# Designing a minibinder for the DRBM domain-containing protein of Tulasnella sp. JGI-2019a

Target sequence: MPQADGFIQLIIPLTLLVTQPRWFTQVHNFAKRRWIDIHVVNVPEGPRHAEVWTSTIIIRDVRTDALVQCAGSMHSATGATKRSAQDAASYLALVALGVTQ

Starting binder sequence: SMFERLKKELGKIYENYKEYVDEESRKKIEEVLRNSKDAAELLEKFVEEMGEALEDYSPEVRNRYLRELREVLQRLAQ

Structure prediction before any mutation:
Amino acid sequence: MPQADGFIQLIIPLTLLVTQPRWFTQVHNFAKRRWIDIHVVNVPEGPRHAEVWTSTIIIRDVRTDALVQCAGSMHSATGATKRSAQDAASYLALVALGVTQ
Amino acid sequence: SMFERLKKELGKIYENYKEYVDEESRKKIEEVLRNSKDAAELLEKFVEEMGEALEDYSPEVRNRYLRELREVLQRLAQ
């Protein structure tokens, strides 16, 4: 018979699978809710088997007075994949927008 | 401004690679540098047009351009 302790330990891995939305999804949703116009440019560099991706997020327009100082800013990061570079750049944008630290 | 700084830096990159770019592509890239309305339009169009213009060249040429572009973006982004 499995012990209650073993069942609880299996539950712990399942709760770790419950993750927050990606930083990229979060910045997109925040921008939509707050009427912020963002733009993303992704650029790969290097050989296909060892690419380095640079993702740049540009905050083009901000309609909310509290965030108007963020208009025109660029936030750039690199990653081994397009996804990881986008998420890193999105985190930087969210920090600049005051959404996270 | 970020837009003017980006335009200046991308212009420098373009001048370094202009000899690799055919006449039609040069006209398009120069129009992008001259006529883009903001940083987002400028960066997106510049990357697109330069990527197409250099697509047929060696990986050494293409990757050197891309490294210079990355360094500009990292330096300007804060």

The structures here are computed rather than measured, so read every effect on binding as a prediction.

## The binder's helices and tail against the target's strands

What does the substitution A77M, in the binder's C-terminal tail, do to the starting design?

Predicted affinity falls sharply. The original alanine rests against target M74, H75 and S76, whereas the methionine candidate cannot be placed reliably on the target. A long side chain probably has too little room so close to the strand. The starting design remains the running best.

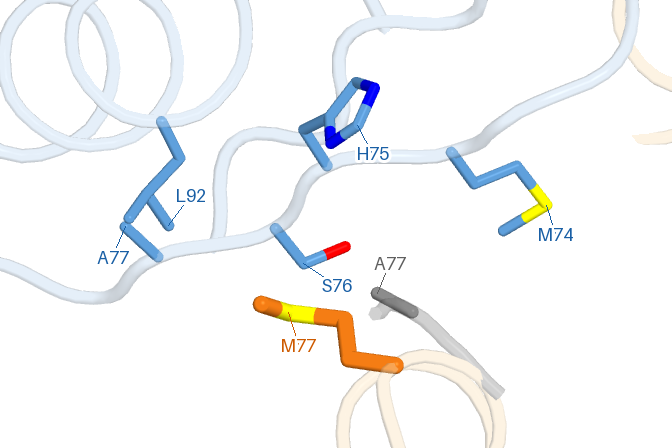
Binder substitution A77M near target M74, H75 and S76, with the old side chain in gray, the new one in orange and target residues in blue. The close-ups each come from a single predicted structure, whose polar contacts are dashed; some don't hold up in repeat predictions, and the text doesn't count them.

How does L6K, in the binder's first helix, fare?

The predicted effect is strongly negative, and the substitution is dropped. Binder L6 only grazes target M74, yet with lysine there is no dependable model of the complex. So faint a contact hardly explains the loss; the charge may instead disturb the binder's own hydrophobic packing.

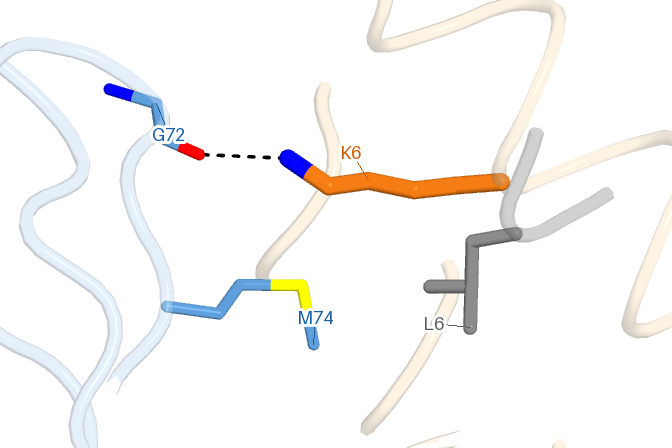
Binder substitution L6K beside target G72 and M74.

What about a lysine in the binder's tail, A77K?

Computed binding goes far down, so the alanine stays. Its fit against target M74, H75 and S76 gives way to an uncertain arrangement. Since neutral methionine and charged lysine both fare badly here, their length is a likelier cause than charge.

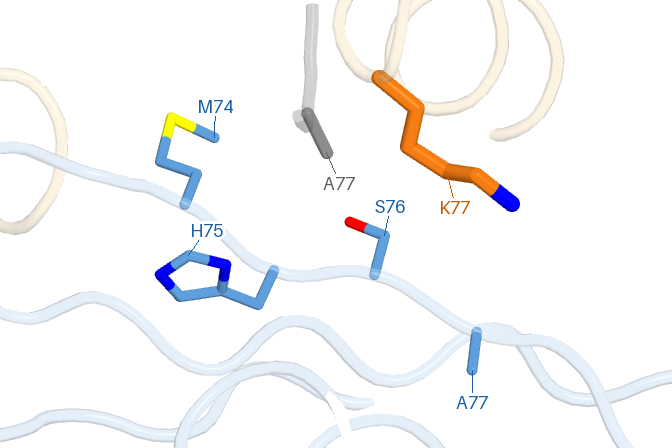
Binder substitution A77K beside target M74, H75 and S76.

What happens with A40V, in the binder's third helix?

Predicted affinity is much lower than for the running best. Binder A40 nestles among target H39, I58 and R60, and with valine the binder finds no convincing placement. The site may be too tight for a branched side chain, and valine is also less suited to a helix.

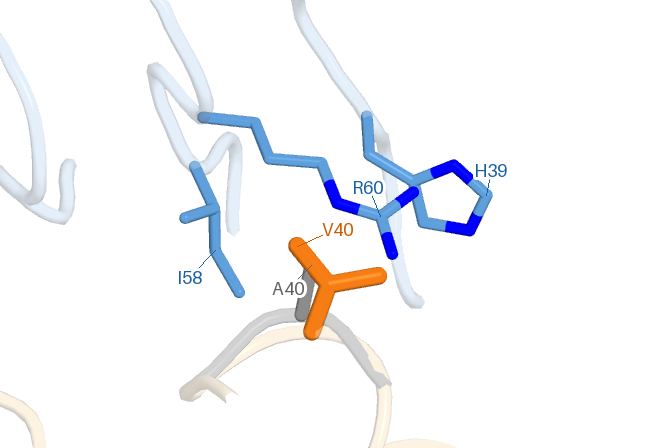
Binder substitution A40V among target H39, I58 and R60.

How does a candidate combining E44K, N63R and L73G compare?

Its predicted affinity falls steeply, and none of the three is kept. In the running best, binder E44 hydrogen-bonds to target H39, binder N63 hydrogen-bonds to the backbone of target G46, and binder L73 brushes target T54, T56, M74 and S76. The candidate has no well-defined binding position. Reversing a charge, adding a bulky arginine or putting flexible glycine in a helix could each be responsible.

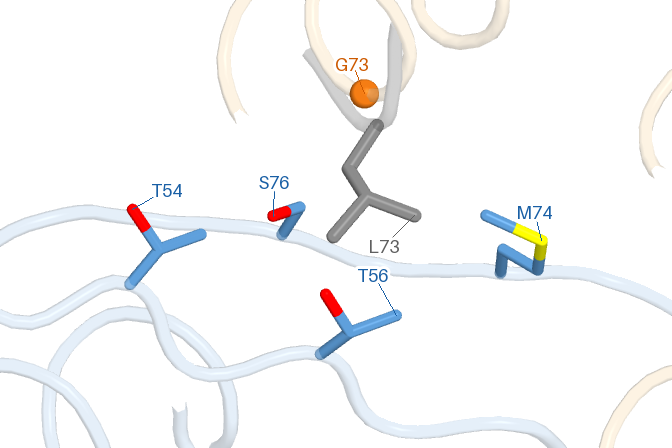
Binder substitution L73G, with the candidate laid onto the earlier design's pose, near target T54, T56, M74 and S76.

What does the polar substitution A40N do?

The predicted effect is large and negative, leaving the running best unchanged. Alanine's contacts with target H39, I58 and R60 are replaced by no trustworthy arrangement. Asparagine and valine differ in polarity but are both larger and poorer at forming helices than alanine, which suggests that size or helix stability matters here.

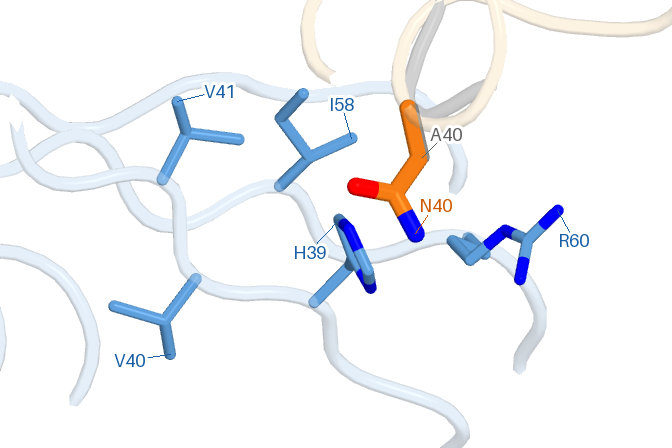
Binder substitution A40N, overlaid on the earlier design's pose, near target H39, V41, I58 and R60.

What follows from making E19G, L66P and Q74R together?

Computed binding goes down heavily, and the candidate is set aside. Beforehand, binder L66 leans on target E45, binder Q74 just reaches target T78, and binder E19 has no lasting contact. Afterwards the complex is too uncertain to read. Proline could break the binder's fourth helix, but its effect cannot be separated from the other two.

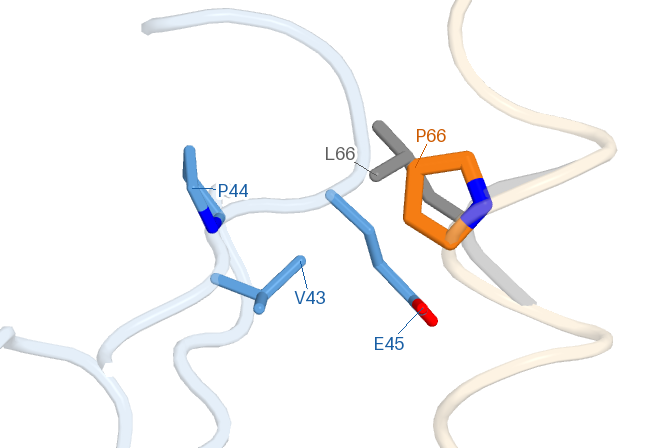
Binder substitution L66P near target V43, P44 and E45.

How does the charge reversal E44R fare alone?

Predicted affinity is far lower, so glutamate stays. Binder E44 forms a hydrogen bond with target H39, while the arginine candidate settles into no clear position. An acidic group is a natural partner for histidine, and a positive one may be unwelcome on a patch that includes target R60. The earlier candidate containing E44K fits this reading.

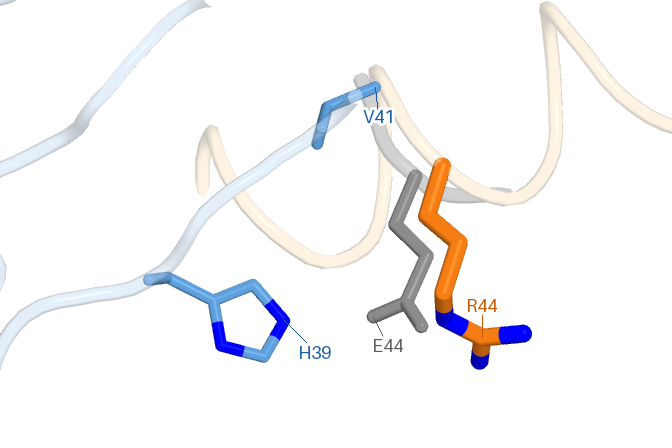
Binder substitution E44R beside target H39 and V41.

What is the effect of L43N, also in the binder's third helix?

The predicted effect is strongly negative, and the starting design is still the running best. Binder L43 covers target V41, T56 and I58, a largely nonpolar patch on the strands. With asparagine, no credible complex emerges, probably because a shorter, polar side chain covers this surface poorly.

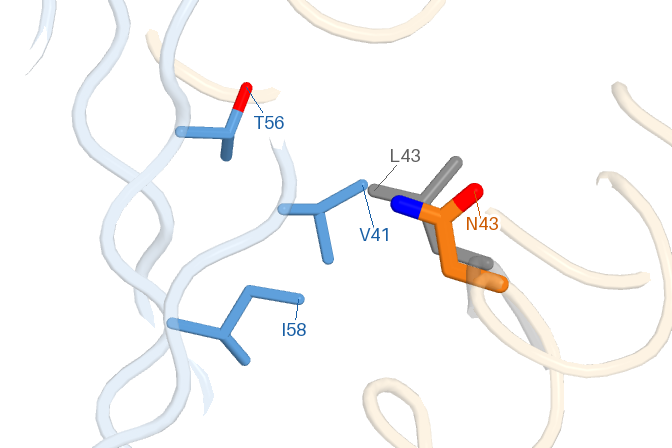
Binder substitution L43N facing target V41, T56 and I58.

## The strand surface around target T56

What does L73I, in the binder's fourth helix, change?

Predicted affinity rises, and this candidate becomes the running best. Where leucine only skims target T54, T56, M74 and S76, isoleucine sits firmly against T56. Binder Q78 also gains a backbone-to-backbone hydrogen bond with target M74.

In exchange, binder R67 loses its salt bridge to target E45, binder R70 leaves target T78, and binder A77 leaves target H75. Moving the side chain's branch nearer the backbone may reseat the helix and tail.

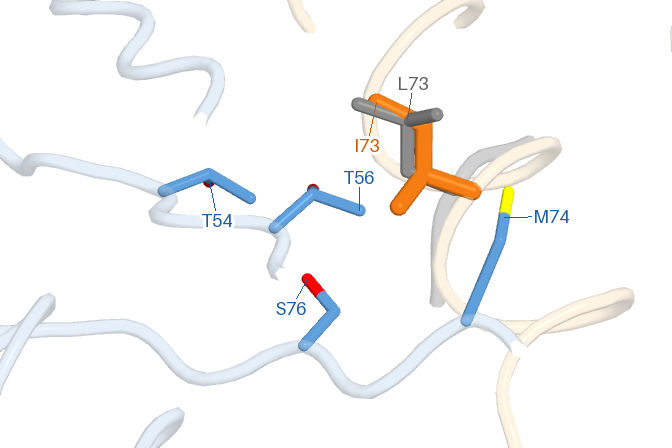
Binder substitution L73I near target T54, T56, M74 and S76.

And the same exchange in the third helix, L43I?

Predicted affinity falls far below the new running best, so leucine is retained. Isoleucine keeps the contact with target V41 but loses those with T56 and I58. Together with L43N, this suggests that the position needs leucine's shape as well as its hydrophobicity.

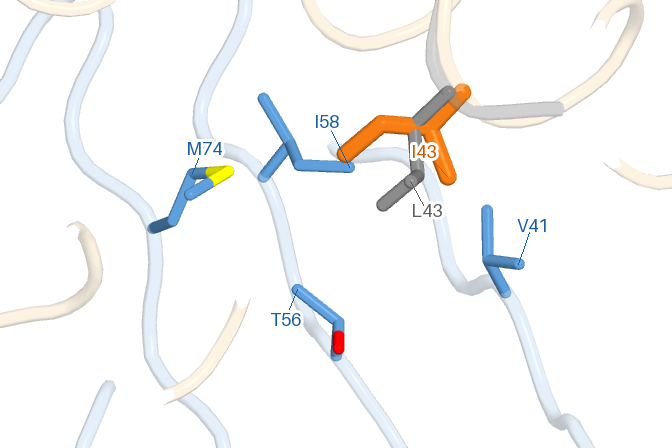
Binder substitution L43I near target V41, T56, I58 and M74.

## The binder's loop and tail

How do D56G, N63Q and A77S perform as a set?

Computed binding goes up, and all three enter the running best. Binder S77 keeps alanine's contact with target M74, adds one with H75 and hydrogen-bonds to S76. Binder Q63 gives up asparagine's hydrogen bond to target G46 and only brushes G46 and P47. Binder position 56 has no stable contact before or after, while binder R70 now lies more closely against target E45.

Serine plausibly helps by bringing a hydroxyl into a tight space, though this candidate does not isolate it.

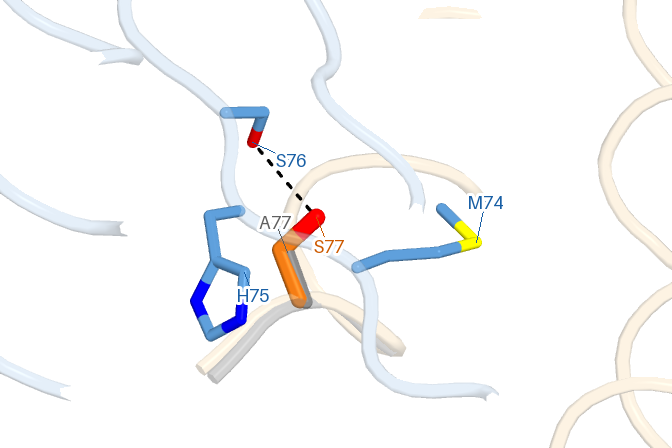
Binder substitution A77S beside target M74, H75 and S76.

What comes of Y57Q, in the loop before the binder's fourth helix?

Predicted affinity is higher, and the substitution is carried forward. Neither tyrosine nor glutamine touches the target consistently, so the contacts do not explain the gain. An effect on the loop's shape or the setting of the neighboring helices is possible.

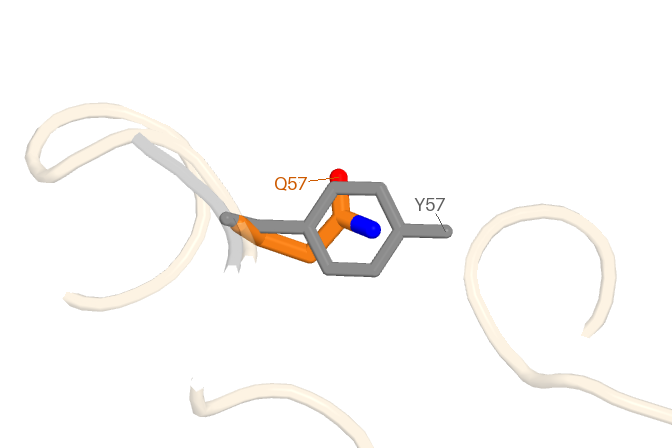
Binder substitution Y57Q, with no target residue close enough to be drawn.

Does Q78T, at the binder's C-terminus, make a difference?

Computed binding is about the same, and glutamine stays. Threonine preserves both the backbone hydrogen bond with target M74 and the contact with target H75, and adds a hydrogen bond to H75. A main-chain bond needs no particular side chain, which may explain the tolerance, and the added bond may do little more than replace one with water.

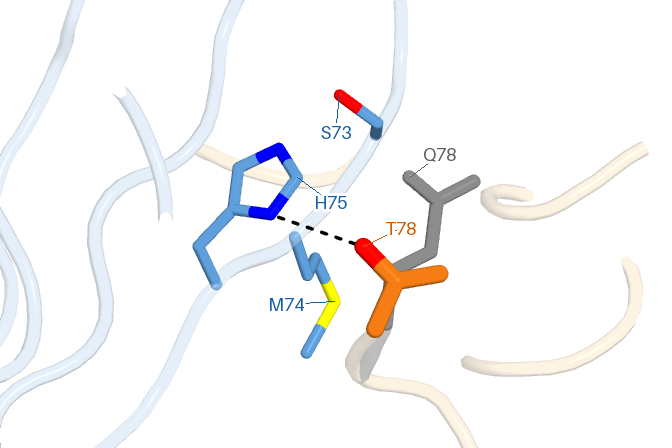
Binder substitution Q78T beside target S73, M74 and H75.

## Along the binder's fourth helix

What happens when I73L restores the original leucine?

The predicted effect is roughly neutral, so the running best keeps isoleucine. Leucine loses the close fit against target T56 but makes a backbone hydrogen bond to target S76. Binder L6 gains contact with target M74 and binder R70 with target T78, while binder S77 shifts its hydrogen bond to the backbone of target S76. Binder E44 and Q78 lose their packing with target H39 and H75, respectively.

These trades may cancel out, and isoleucine's earlier advantage seems to depend on the surrounding sequence.

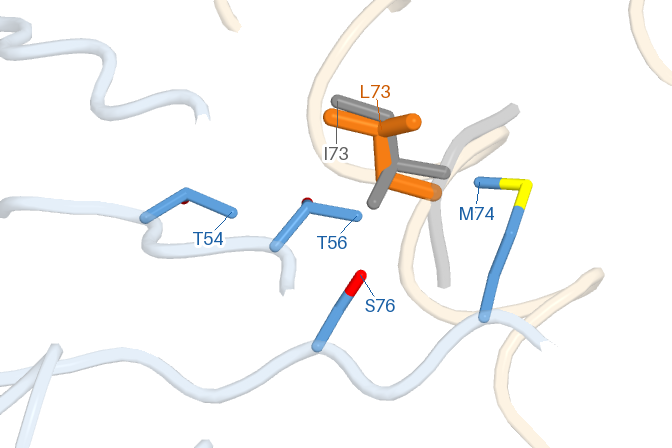
Binder substitution I73L near target T54, T56, M74 and S76.

How does the neighboring substitution Q74Y turn out?

Predicted affinity falls a long way, and tyrosine is not kept. Binder Q74 has only glancing contact with target S76 and T78, and tyrosine holds no regular contact at all. Elsewhere, binder R70 loses its packing with target E45, binder S77 parts from target H75, and binder Q78 loses its backbone bond to target M74. The bulky ring may shift the helix and tail together.

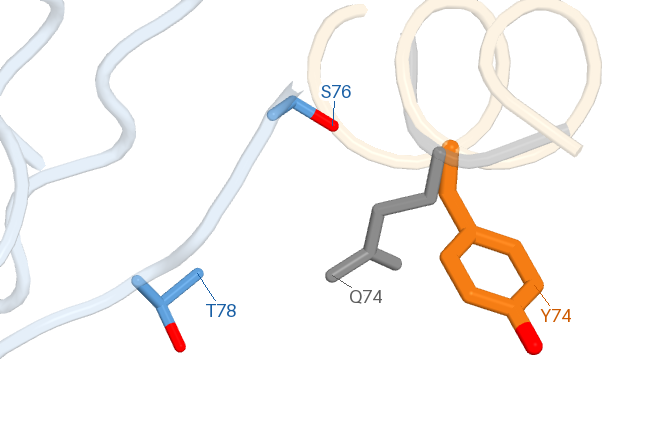
Binder substitution Q74Y near target S76 and T78.

What does shortening a side chain with R70A do?

Computed binding goes down sharply, so arginine remains. Binder R70 lies against target E45 and forms a salt bridge with it, whereas alanine scarcely reaches target E45 and T54. Binder L43 also loses contact with target T56. The long, positive side chain appears to anchor this part of the interface.

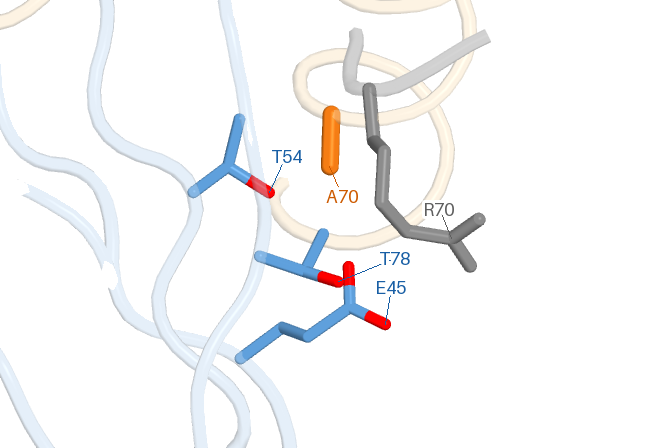
Binder substitution R70A near target E45, T54 and T78.

What is the result of returning to asparagine with Q63N?

Predicted affinity is essentially unchanged, and the running best retains glutamine. Both amides only graze target G46, so the starting design's hydrogen bond does not return, and binder R70 loses its packing with target E45. This suggests that the earlier joint gain owes more to D56G, A77S or both than to N63Q.

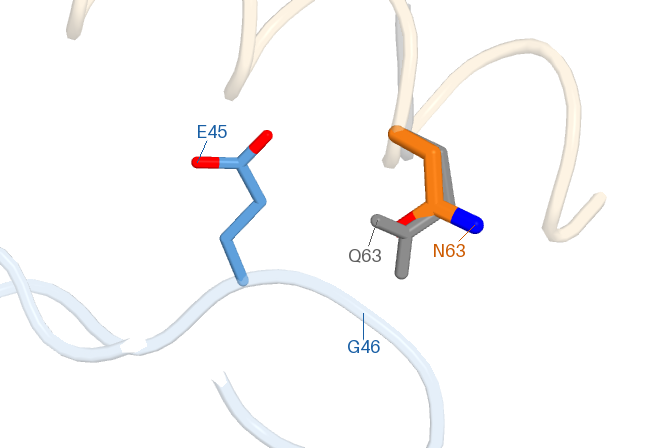
Binder substitution Q63N near target E45 and G46.

How does a candidate with L43I, L66Y and Q78M fare?

Its predicted affinity is much lower, and none of these is carried forward. Binder Y66 adds target V43 to leucine's contact with E45. Binder M78 reaches target S73 while keeping H75 and the backbone bond to M74. However, binder I43 again holds target V41 without T56 or I58, and binder E44 and S77 lose their packing with target H39 and H75, respectively.

L43I causes a large predicted loss alone and could account for this one, leaving the value of the other two unknown.

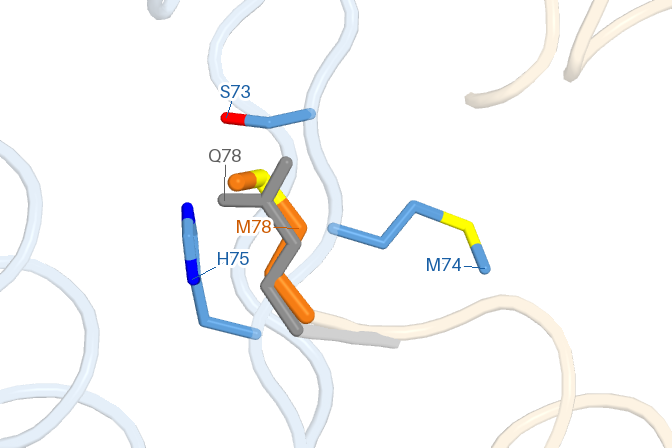
Binder substitution Q78M beside target S73, M74 and H75.

## The interface as a whole

The best design overall carries D56G, Y57Q, N63Q, L73I and A77S. Its predicted affinity is far higher than the starting design's, and its interface is modeled with confidence.

Its sequence: SMFERLKKELGKIYENYKEYVDEESRKKIEEVLRNSKDAAELLEKFVEEMGEALEGQSPEVRQRYLRELREVIQRLSQ

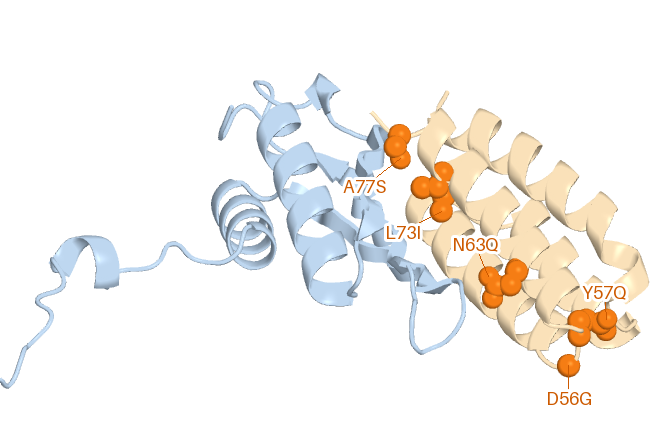
The whole final complex, with the target in pale blue, the binder in pale orange and side chains that differ from the start as orange spheres.

What does this target want from a binder?

The predictions favor closely fitted nonpolar side chains across the target's strands. Binder L43 spans target V41, T56 and I58, and small binder A40 fits among target H39, I58 and R60. Binder position 73 takes isoleucine or, in the final sequence, leucine about equally well. Binder V47 and L69 cover target V43, and binder M2 meets target M74, though these positions are untested.

Around that center, the predictions favor an acidic residue at binder position 44 for target H39 and arginine at binder position 70 for target E45, with binder L66 alongside. Binder D38, also untested, forms a salt bridge with target R60. In the tail, they favor a small residue at binder position 77, such as serine bonding to target S76, and a backbone hydrogen bond from binder position 78 to target M74, which glutamine or threonine can supply.

The predictions argue against long side chains at binder position 77, valine or asparagine at 40, isoleucine or asparagine at 43, positive charge at 6 or 44, alanine at 70 and tyrosine at 74. Glycine and proline in the fourth helix are also suspect, though they appear only alongside other substitutions.